The target was an acyl carrier protein from Cyanophyceae.

Target sequence: MAKENIQVGANASDTESTSKTPTEVQQWLKNYVAELMEVAPETIDIGIPFDRYGLDSSAAIGLTGDLEDWLGIELDPTLLYDYPTIKALTQYLTTTVIAK

Starting nanobody, numbered sequentially along the chain: QVQLQESGGGLVQAGGSLRLSCAASGGISGFRGLAWFRQAPGKAREFAAGIRVITGYTDYEDSVKGRFTISRDNAKNTMYLQMNSLKPEDTAVYYCAATSNYGARHLDREEDYEYWGKGTQVTVSS

Co-folded model of the target and the binder:
């Protein structure tokens, strides 16, 4: 039998498709900002505010929309005002929104 | 000033494949979304495929899902549409489009696209 057979089918609870870990969320956000800034994700500091990376209000709205698609949940388009760093946003999402 | 230029259209037999290209003179990295729309004879222009530039998230009209693949190459400032298993009903003028409207939540809304190519004809013979 395949050692990695967990053939497909989520071997987690039936909420696996909406369950993201803090590490996954943080990495997604780093990759997003890095792509926007055209730099390597490893250079992104999770404590620096999004607007210091040049992410204006239009781009912030786009980020929340893309994040909604990835997480499969609705998010406030102005979320980055309340959680202006990757660190803060990750903590909010994983402890308040995703963890339910 | 952004200009979009399609290429790769033509005549192909049913079951065949075709790859469309859309070159953006000002680059594609600053856009929110890129899409292909198509207009068949006697019909309104309709969404075929779209891609979000930052994440690579894609969306497709149901009738082309599984047969068409949208992609982009940021280094070449070009978007592509790979069309496989073509059918006569895919015959249309195909337009590439781009938007910088970050408030656009869906890829398939024609009114959100600010920049349009002139179109390229795809004809699929039975």
């Amino acid at each position: 039998m395949a050692k990695e057979n967990i053939q497909v089918g989520a071997n987690a609870s039936d909420t696996e498709s909406t369950s993201k870990t803090p590490t996954e969320v943080q990495q997604w956000l780093k990759n997003y900002v890095a792509e926007l800034m055209e730099v390597a994700p490893e250079t992104i500091d999770i404590g620096i505010p999004f607007d210091r990376y040049g992410l204006d209000s239009s781009a912030a709205i786009g980020l929340t929309g893309d994040l909604e698609d990835w997480l499969g949940i609705e998010l406030d388009p102005t979320l980055l005002y309340d959680y202006p760093t990757i660190k803060a946003l990750t903590q909010y999402l994983t402890t308040t929104v995703i963890a339910k | 000033q952004v200009q979009l230029q399609e290429s790769g259209g033509g005549l192909v037999q049913a079951g065949g494949s075709l790859r469309l290209s859309c070159a953006a003179s000002g680059g594609i990295s600053g856009f929110r979304g890129l899409a292909w729309f198509r207009q068949a004879p006697g019909k309104a222009r309709e969404f075929a495929a779209g891609i979000r530039v930052i994440t690579g998230y894609t969306d497709y009209e149901d009738s082309v899902k599984g047969r068409f693949t949208i992609s982009r190459d940021n280094a070449k400032n070009t978007m592509y549409l790979q069309m496989n298993s073509l059918k006569p009903e895919d015959t249309a003028v195909y337009y590439c489009a781009a938007t910088s409207n970050y408030g656009a939540r869906h890829l398939d809304r024609e009114e959100d696209y600010e920049y349009w190519g002139k179109g390229t004809q795809v004809t699929v013979s039975s």

Every structure and effect here came from comparing computer predictions, and none was measured.

## Trial 1: R32Y + Y102V

We began with the starting nanobody as the reference, the best design so far. Its Arg32, in CDR1, formed a salt bridge with target Asp66, while Tyr102, in CDR3, rested on target Ser58, Ala59 and Gly62. The predicted effect of R32Y + Y102V was unfavorable for binding. The variant had no reliable pose, and neither change could be blamed individually.

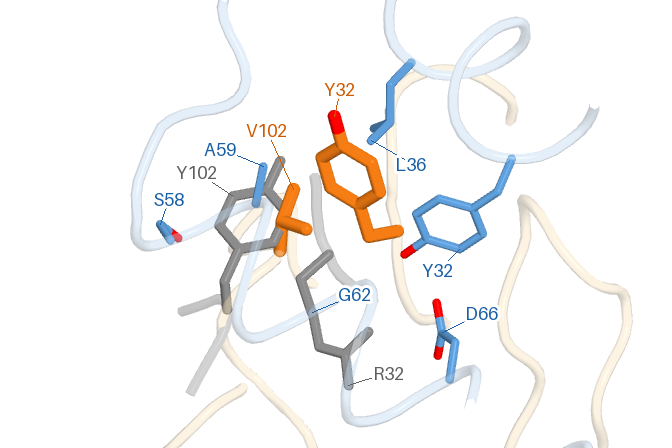
R32Y and Y102V near target Asp66, Ser58, Ala59 and Gly62, with old side chains gray, new ones orange and target residues blue. Dashes in these pictures mark polar contacts in a single prediction; the text goes by what most predictions agree on, which may be fewer bonds.

## Trial 2: T55A + Y57F

In CDR2, Thr55 packed against target Tyr32 and Asp66, and Tyr57 grazed target Asp69. The binder bearing T55A + Y57F was predicted to stick better, and became the reference.

The pose shifted. Ala55 kept threonine's partners, Phe57 brushed target Val8 and Gly9, and framework Arg72 gained a salt bridge to target Glu35. Both changes removed a hydroxyl, perhaps easing the loop's burial, but their contributions could not be separated.

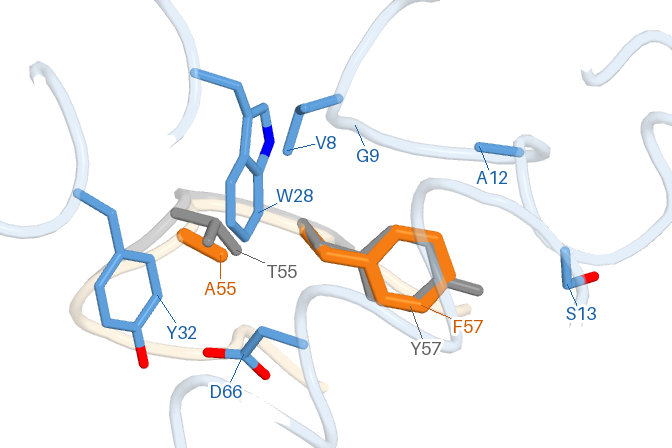
T55A and Y57F near target Val8, Gly9, Tyr32 and Asp66, with the old binder laid onto the new pose.

## Trial 3: Y102V

Binder Tyr102 now lay against target Ser58 and Ala59. With Y102V alone, the computed binding call was much weakened. No dependable pose emerged, so perhaps this version of the binder needed the ring's broad contact.

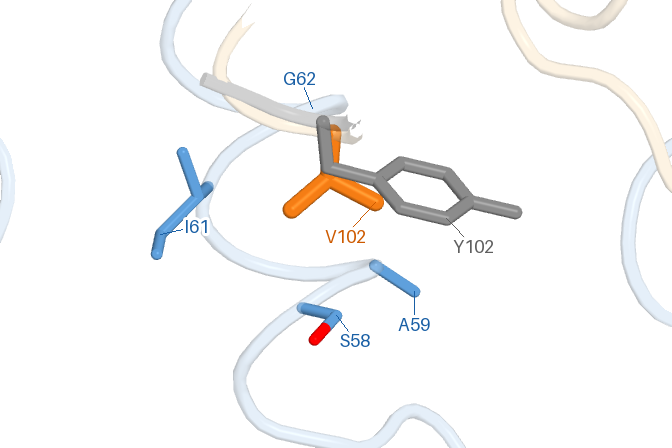
Y102V on the earlier pose, near target Ser58 and Ala59.

## Trial 4: T58S + R105Y

The binder's Thr58, in CDR2, only skimmed target Asn11, whereas Arg105, in CDR3, made a salt bridge with target Glu68. Predicted affinity after T58S + R105Y was sharply reduced. The complex could not be placed confidently; the lost charge was a suspect, though both positions had changed.

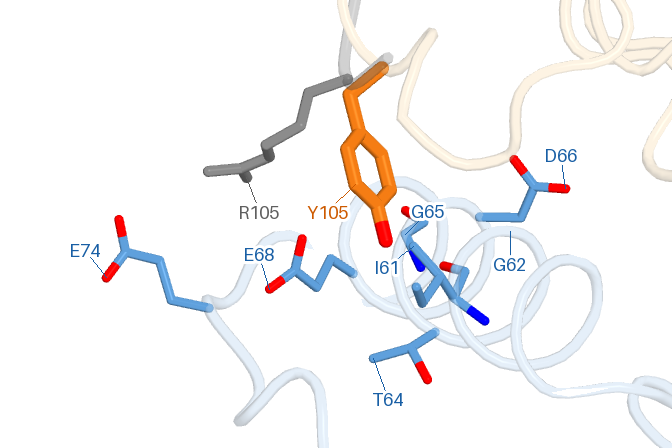
R105Y on the earlier pose, near target Gly65 and Glu68.

## Trial 5: R105Y

Here the only residue replaced was binder Arg105, the partner of target Glu68. What R105Y did, basically, was cut predicted binding severely. Again there was no trustworthy pose. This change was enough by itself, probably because neutral tyrosine cannot form a salt bridge.

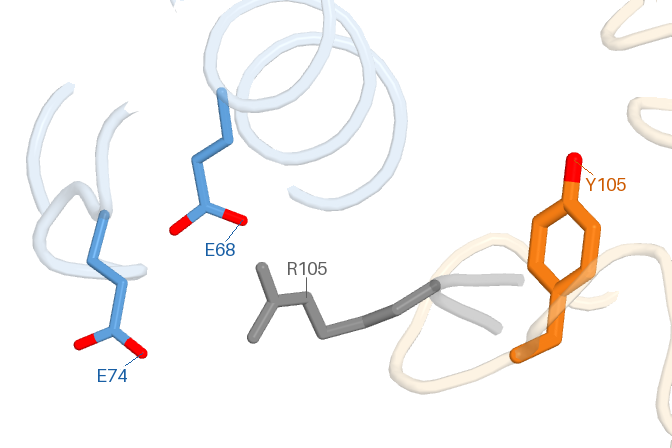
R105Y on the earlier pose, near target Glu68 and Glu74.

## Trial 6: Y102I

We returned to binder Tyr102 and its packing on target Ser58 and Ala59. The modelled effect of Y102I was strongly unfavorable. The pose became uncertain, suggesting that isoleucine, like valine, could not stand in for the ring in this setting.

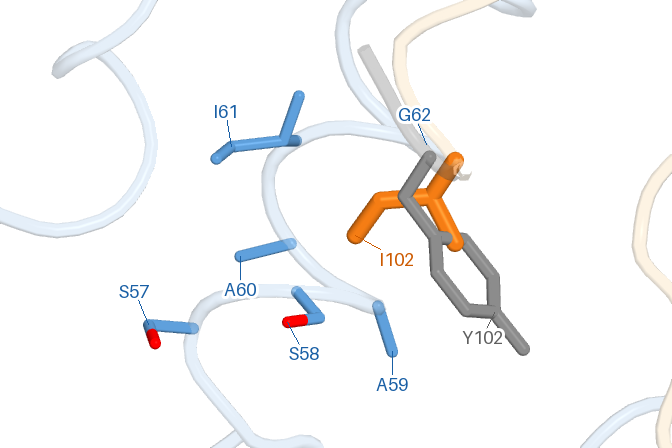
Y102I on the earlier pose, near target Ser58, Ala59 and Ile61.

## Trial 7: R32Y

Binder Arg32 was still paired with target Asp66. The binder bearing R32Y was expected to hold on better than the reference, and replaced it.

The new tyrosine both hydrogen-bonded to Asp66 and packed against it, while binder Ser29 gained a hydrogen bond and packing with target Glu38. Why could a salt bridge be spared? Possibly binder Arg52 already balanced Asp66, leaving a ring with a hydroxyl more useful here.

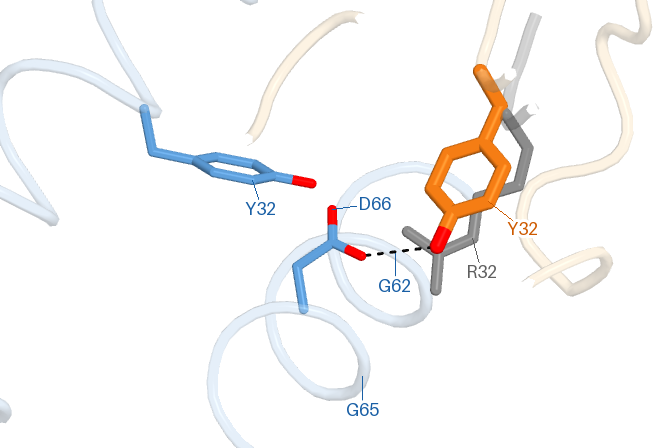
R32Y beside target Gly62 and Asp66.

## Trial 8: A55S

Binder Ala55 sat against target Tyr32 and Asp66. For A55S, the predicted call was greatly weakened binding, with no credible pose. Serine adds just a hydroxyl, which may be costly to bury here. That fitted the earlier move away from threonine.

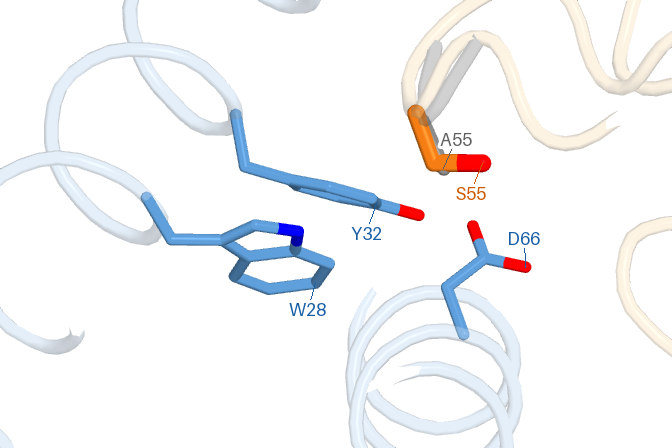
A55S near target Trp28, Tyr32 and Asp66.

## Trial 9: I54M + R105Y

Ile54, in CDR2, packed against target Tyr32, Glu35 and Leu36. Binder Arg105 now bridged target Glu68 and Asp69, lay on Gly65 and hydrogen-bonded to its backbone. Computed affinity after I54M + R105Y fell steeply. No pose was convincing, and since R105Y had been damaging alone, we learned little about methionine.

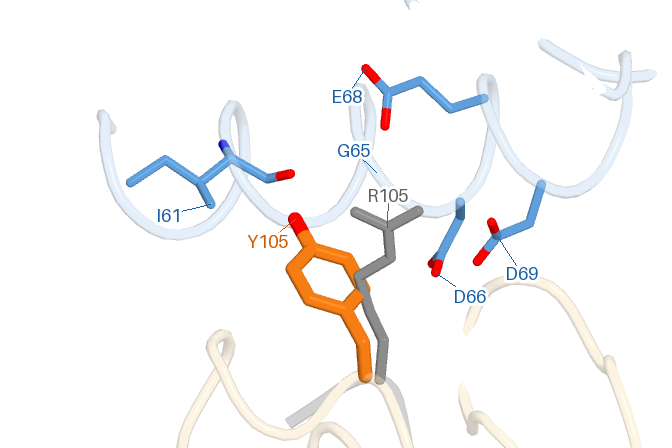
R105Y on the earlier pose, near target Gly65, Glu68 and Asp69.

## Trial 10: F57T + R105H

Binder Phe57 had settled against target Asp66 and Trp70, and Arg105 held Gly65, Glu68 and Asp69. What F57T + R105H did was greatly reduce expected binding. The pose was left unresolved. Threonine lacks the ring, and histidine is shorter than arginine and mostly neutral, so either could have been responsible.

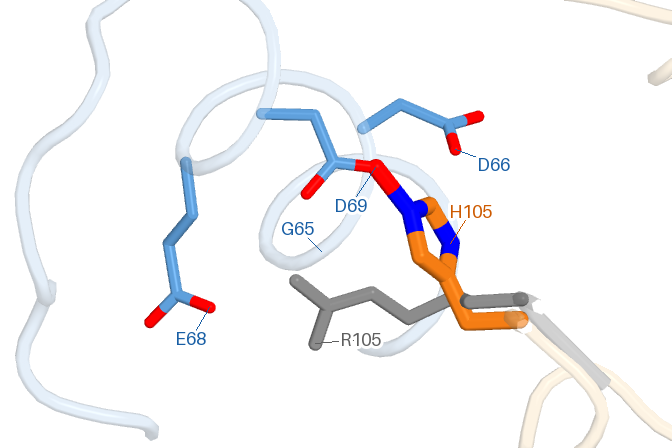
R105H near target Gly65, Glu68 and Asp69.

## Trial 11: R52K

Arg52, in CDR2, formed salt bridges with target Asp66 and Asp69, and packed on the latter. The predicted effect of R52K was highly unfavorable.

Lysine kept the salt bridges but lost the packing. Elsewhere, binder Ser29 stopped packing on target Glu38, and Arg105 lost its hydrogen bond to target Gly65. So charge was apparently not enough; arginine's flat guanidinium group may have steadied the wider interface.

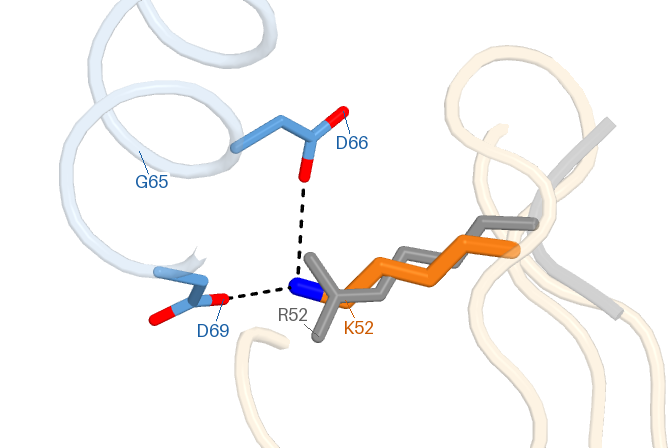
R52K beside target Asp66 and Asp69.

## Trial 12: F57L + Y102D

Binder Phe57 leaned on target Asp66 and Trp70, and Tyr102 on Ser58, Ala59 and Gly62. The binder bearing F57L + Y102D was predicted to stick far worse. It found no reliable pose. Both rings were gone, and aspartate brought negative charge toward an acidic target, but the causes could not be untangled.

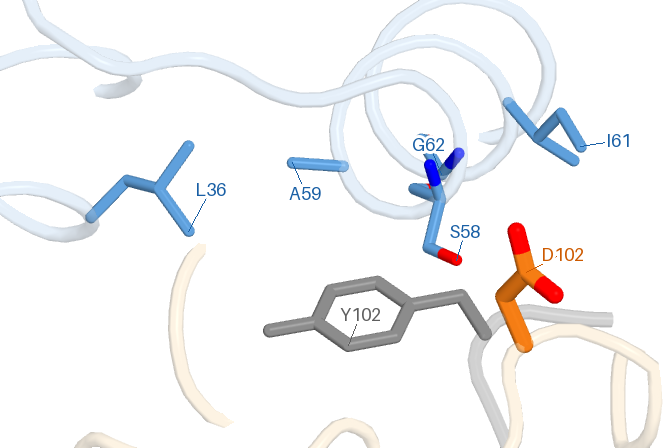
Y102D on the earlier pose, near target Ser58, Ala59 and Gly62.

## Trial 13: Y102I

Binder Tyr102, covering target Ser58, Ala59 and Gly62, was changed again, now with tyrosine at binder position 32. For Y102I, the modelled call was weakened binding.

Isoleucine kept Ser58 and Ala59 but lost Gly62, and the pose moved. Binder Arg52 gained packing on target Asp66, but binder Tyr32 lost its hydrogen bond there, and Ser29 let go of target Glu38. The cost seemed to fall on CDR1.

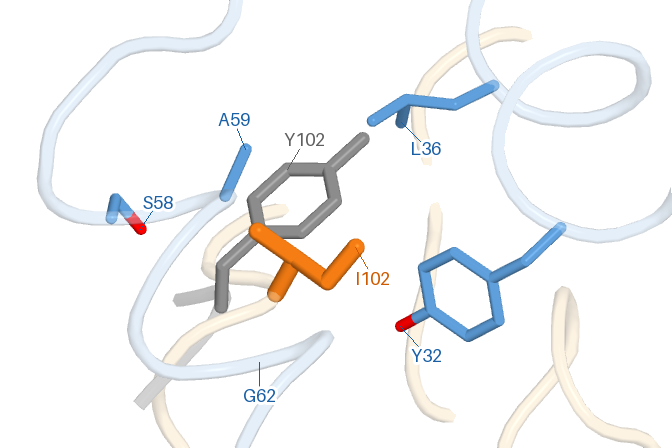
Y102I near target Ser58, Ala59 and Gly62, with the old binder laid onto the new pose.

## Trial 14: Y102V

We stayed with binder Tyr102 and the same target patch. Predicted affinity after Y102V improved, and this variant became the reference.

Valine packed on target Ile61 and Gly62. Binder Arg105 gained packing on target Glu68, although Ser29 lost its packing on Glu38. Compact valine may have reached a hydrophobic spot that isoleucine missed. Notice the context: Y102V had hurt in trial 3, before R32Y, and alongside R32Y in trial 1, before the CDR2 changes. Its benefit apparently depended on both earlier steps.

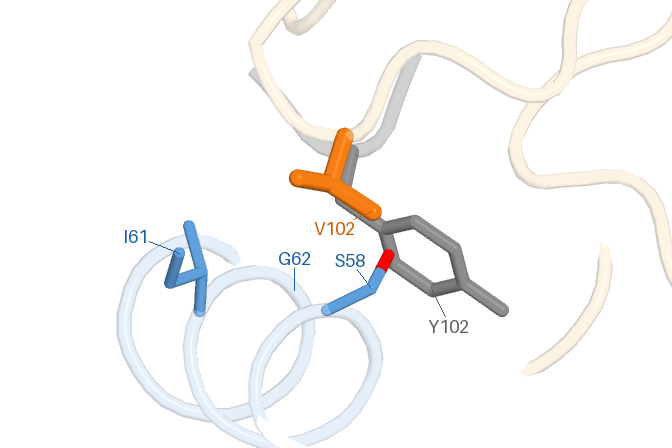
Y102V near target Ile61 and Gly62, with the old binder laid onto the new pose.

## Trial 15: S29P

Ser29, in CDR1, hydrogen-bonded to Glu38 in a target loop. What S29P did, basically, was leave predicted binding about as it was, so the reference stayed. Proline made no lasting contact, and framework Asn74 lost its hydrogen bond to target Glu35. These bonds probably contributed little.

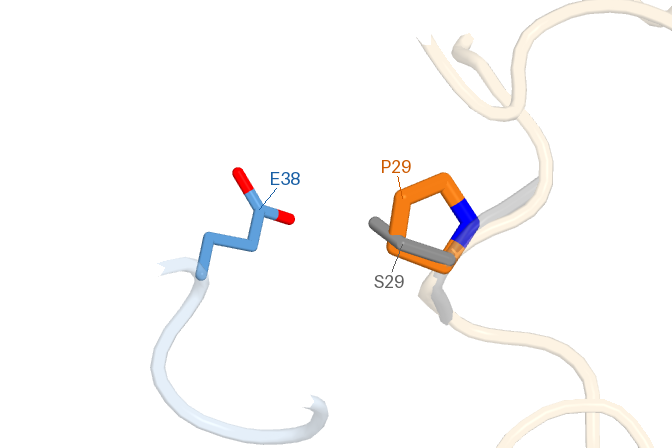
S29P near target Glu38.

## Trial 16: G103R + L107F

Neither Gly103 nor Leu107, both in CDR3, touched the target consistently. The computed effect of G103R + L107F was favorable, and both were carried forward.

Arg103 packed on target Ile61, presumably through its aliphatic stem, while Phe107 still made no regular contact. Extra positive charge might also suit this acidic protein, but neither change was tested alone.

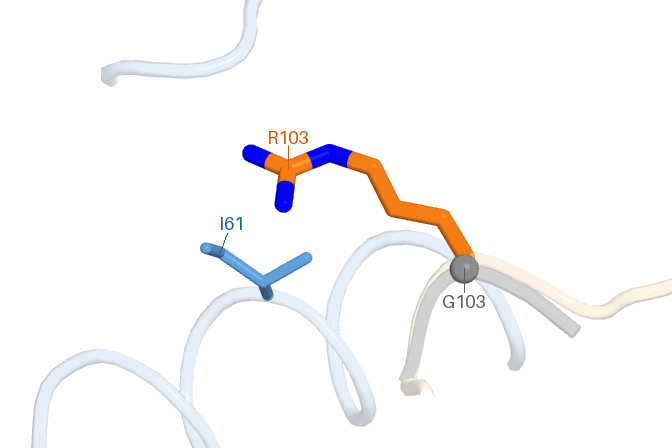
G103R beside target Ile61.

## Trial 17: F57G + R103Y

Binder Phe57 rested on target Asp66 and Trp70, and Arg103 on Ile61. The binder bearing F57G + R103Y was predicted to hold on far less well.

Tyr103 still reached Ile61, but Gly57 made no stable contact. The pose shifted, and binder Arg105 lost its hold on target Gly65 and its packing on Glu68. The missing ring was a plausible cause, though the lost charge could also have mattered.

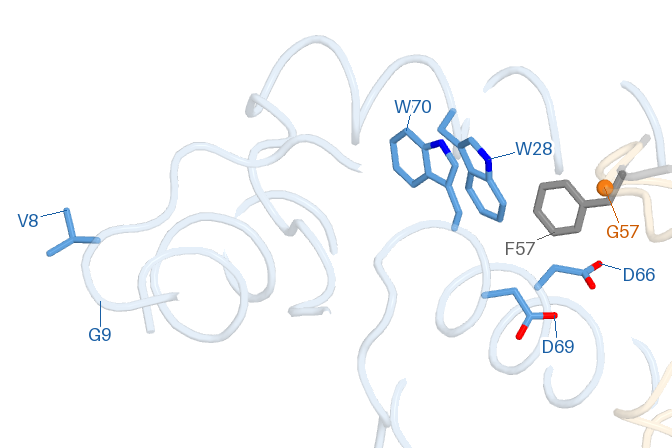
F57G near target Asp66 and Trp70.

## Trial 18: R105T

Binder Arg105 hydrogen-bonded to the backbone of target Gly65, packed on Gly65 and Glu68, and bridged Glu68 and Asp69. For R105T, the predicted call was severely weakened binding, without a dependable pose. Short, neutral threonine presumably lacked both the reach and the charge.

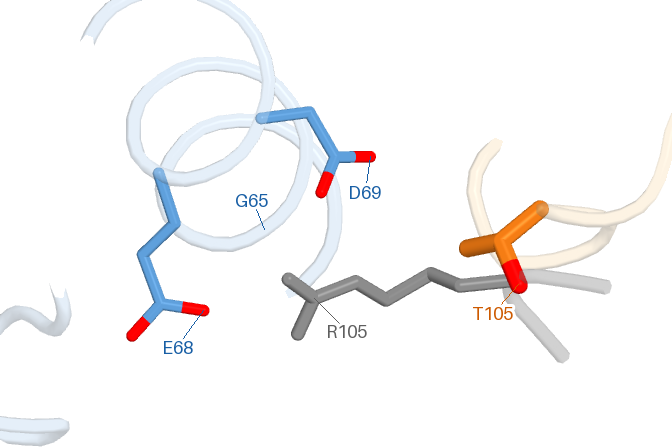
R105T near target Gly65, Glu68 and Asp69.

## What the predictions favored

The best design came from trial 16 and carried R32Y + T55A + Y57F + Y102V + G103R + L107F. Its interface was modelled confidently, and its predicted binding was far better than at the start.

Final sequence: QVQLQESGGGLVQAGGSLRLSCAASGGISGFYGLAWFRQAPGKAREFAAGIRVIAGFTDYEDSVKGRFTISRDNAKNTMYLQMNSLKPEDTAVYYCAATSNVRARHFDREEDYEYWGKGTQVTVSS

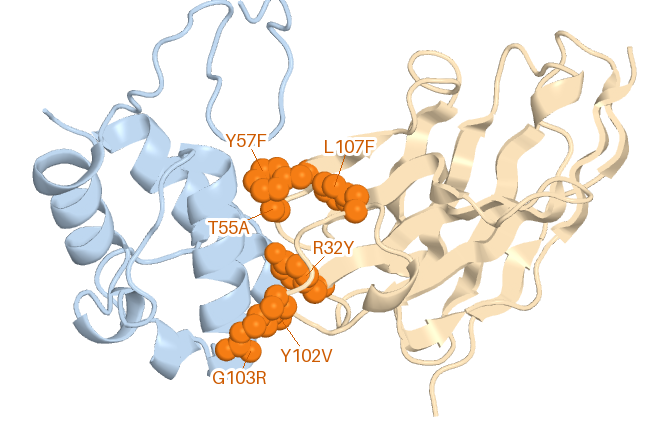
The final complex, with the target pale blue, the binder pale orange and side chains differing from the start as orange spheres.

Above all, the predictions favored arginine at binder positions 52 and 105, facing the target's acidic helical stretch of Asp66, Glu68 and Asp69. They favored tyrosine at 32, bonded to Asp66, and small, nonpolar alanine at 55. The best design also had Ile54 against target Tyr32, Glu35 and Leu36, and Phe57 against Trp70, though replacements for these were only tried in pairs. Val102 and Arg103 covered target Ile61, with valine favored only once the CDR1 and CDR2 changes were in place.

What the predictions argued against was lysine at 52, serine at 55, isoleucine at 102, a neutral residue at 105 and, less certainly, losing the ring at 57.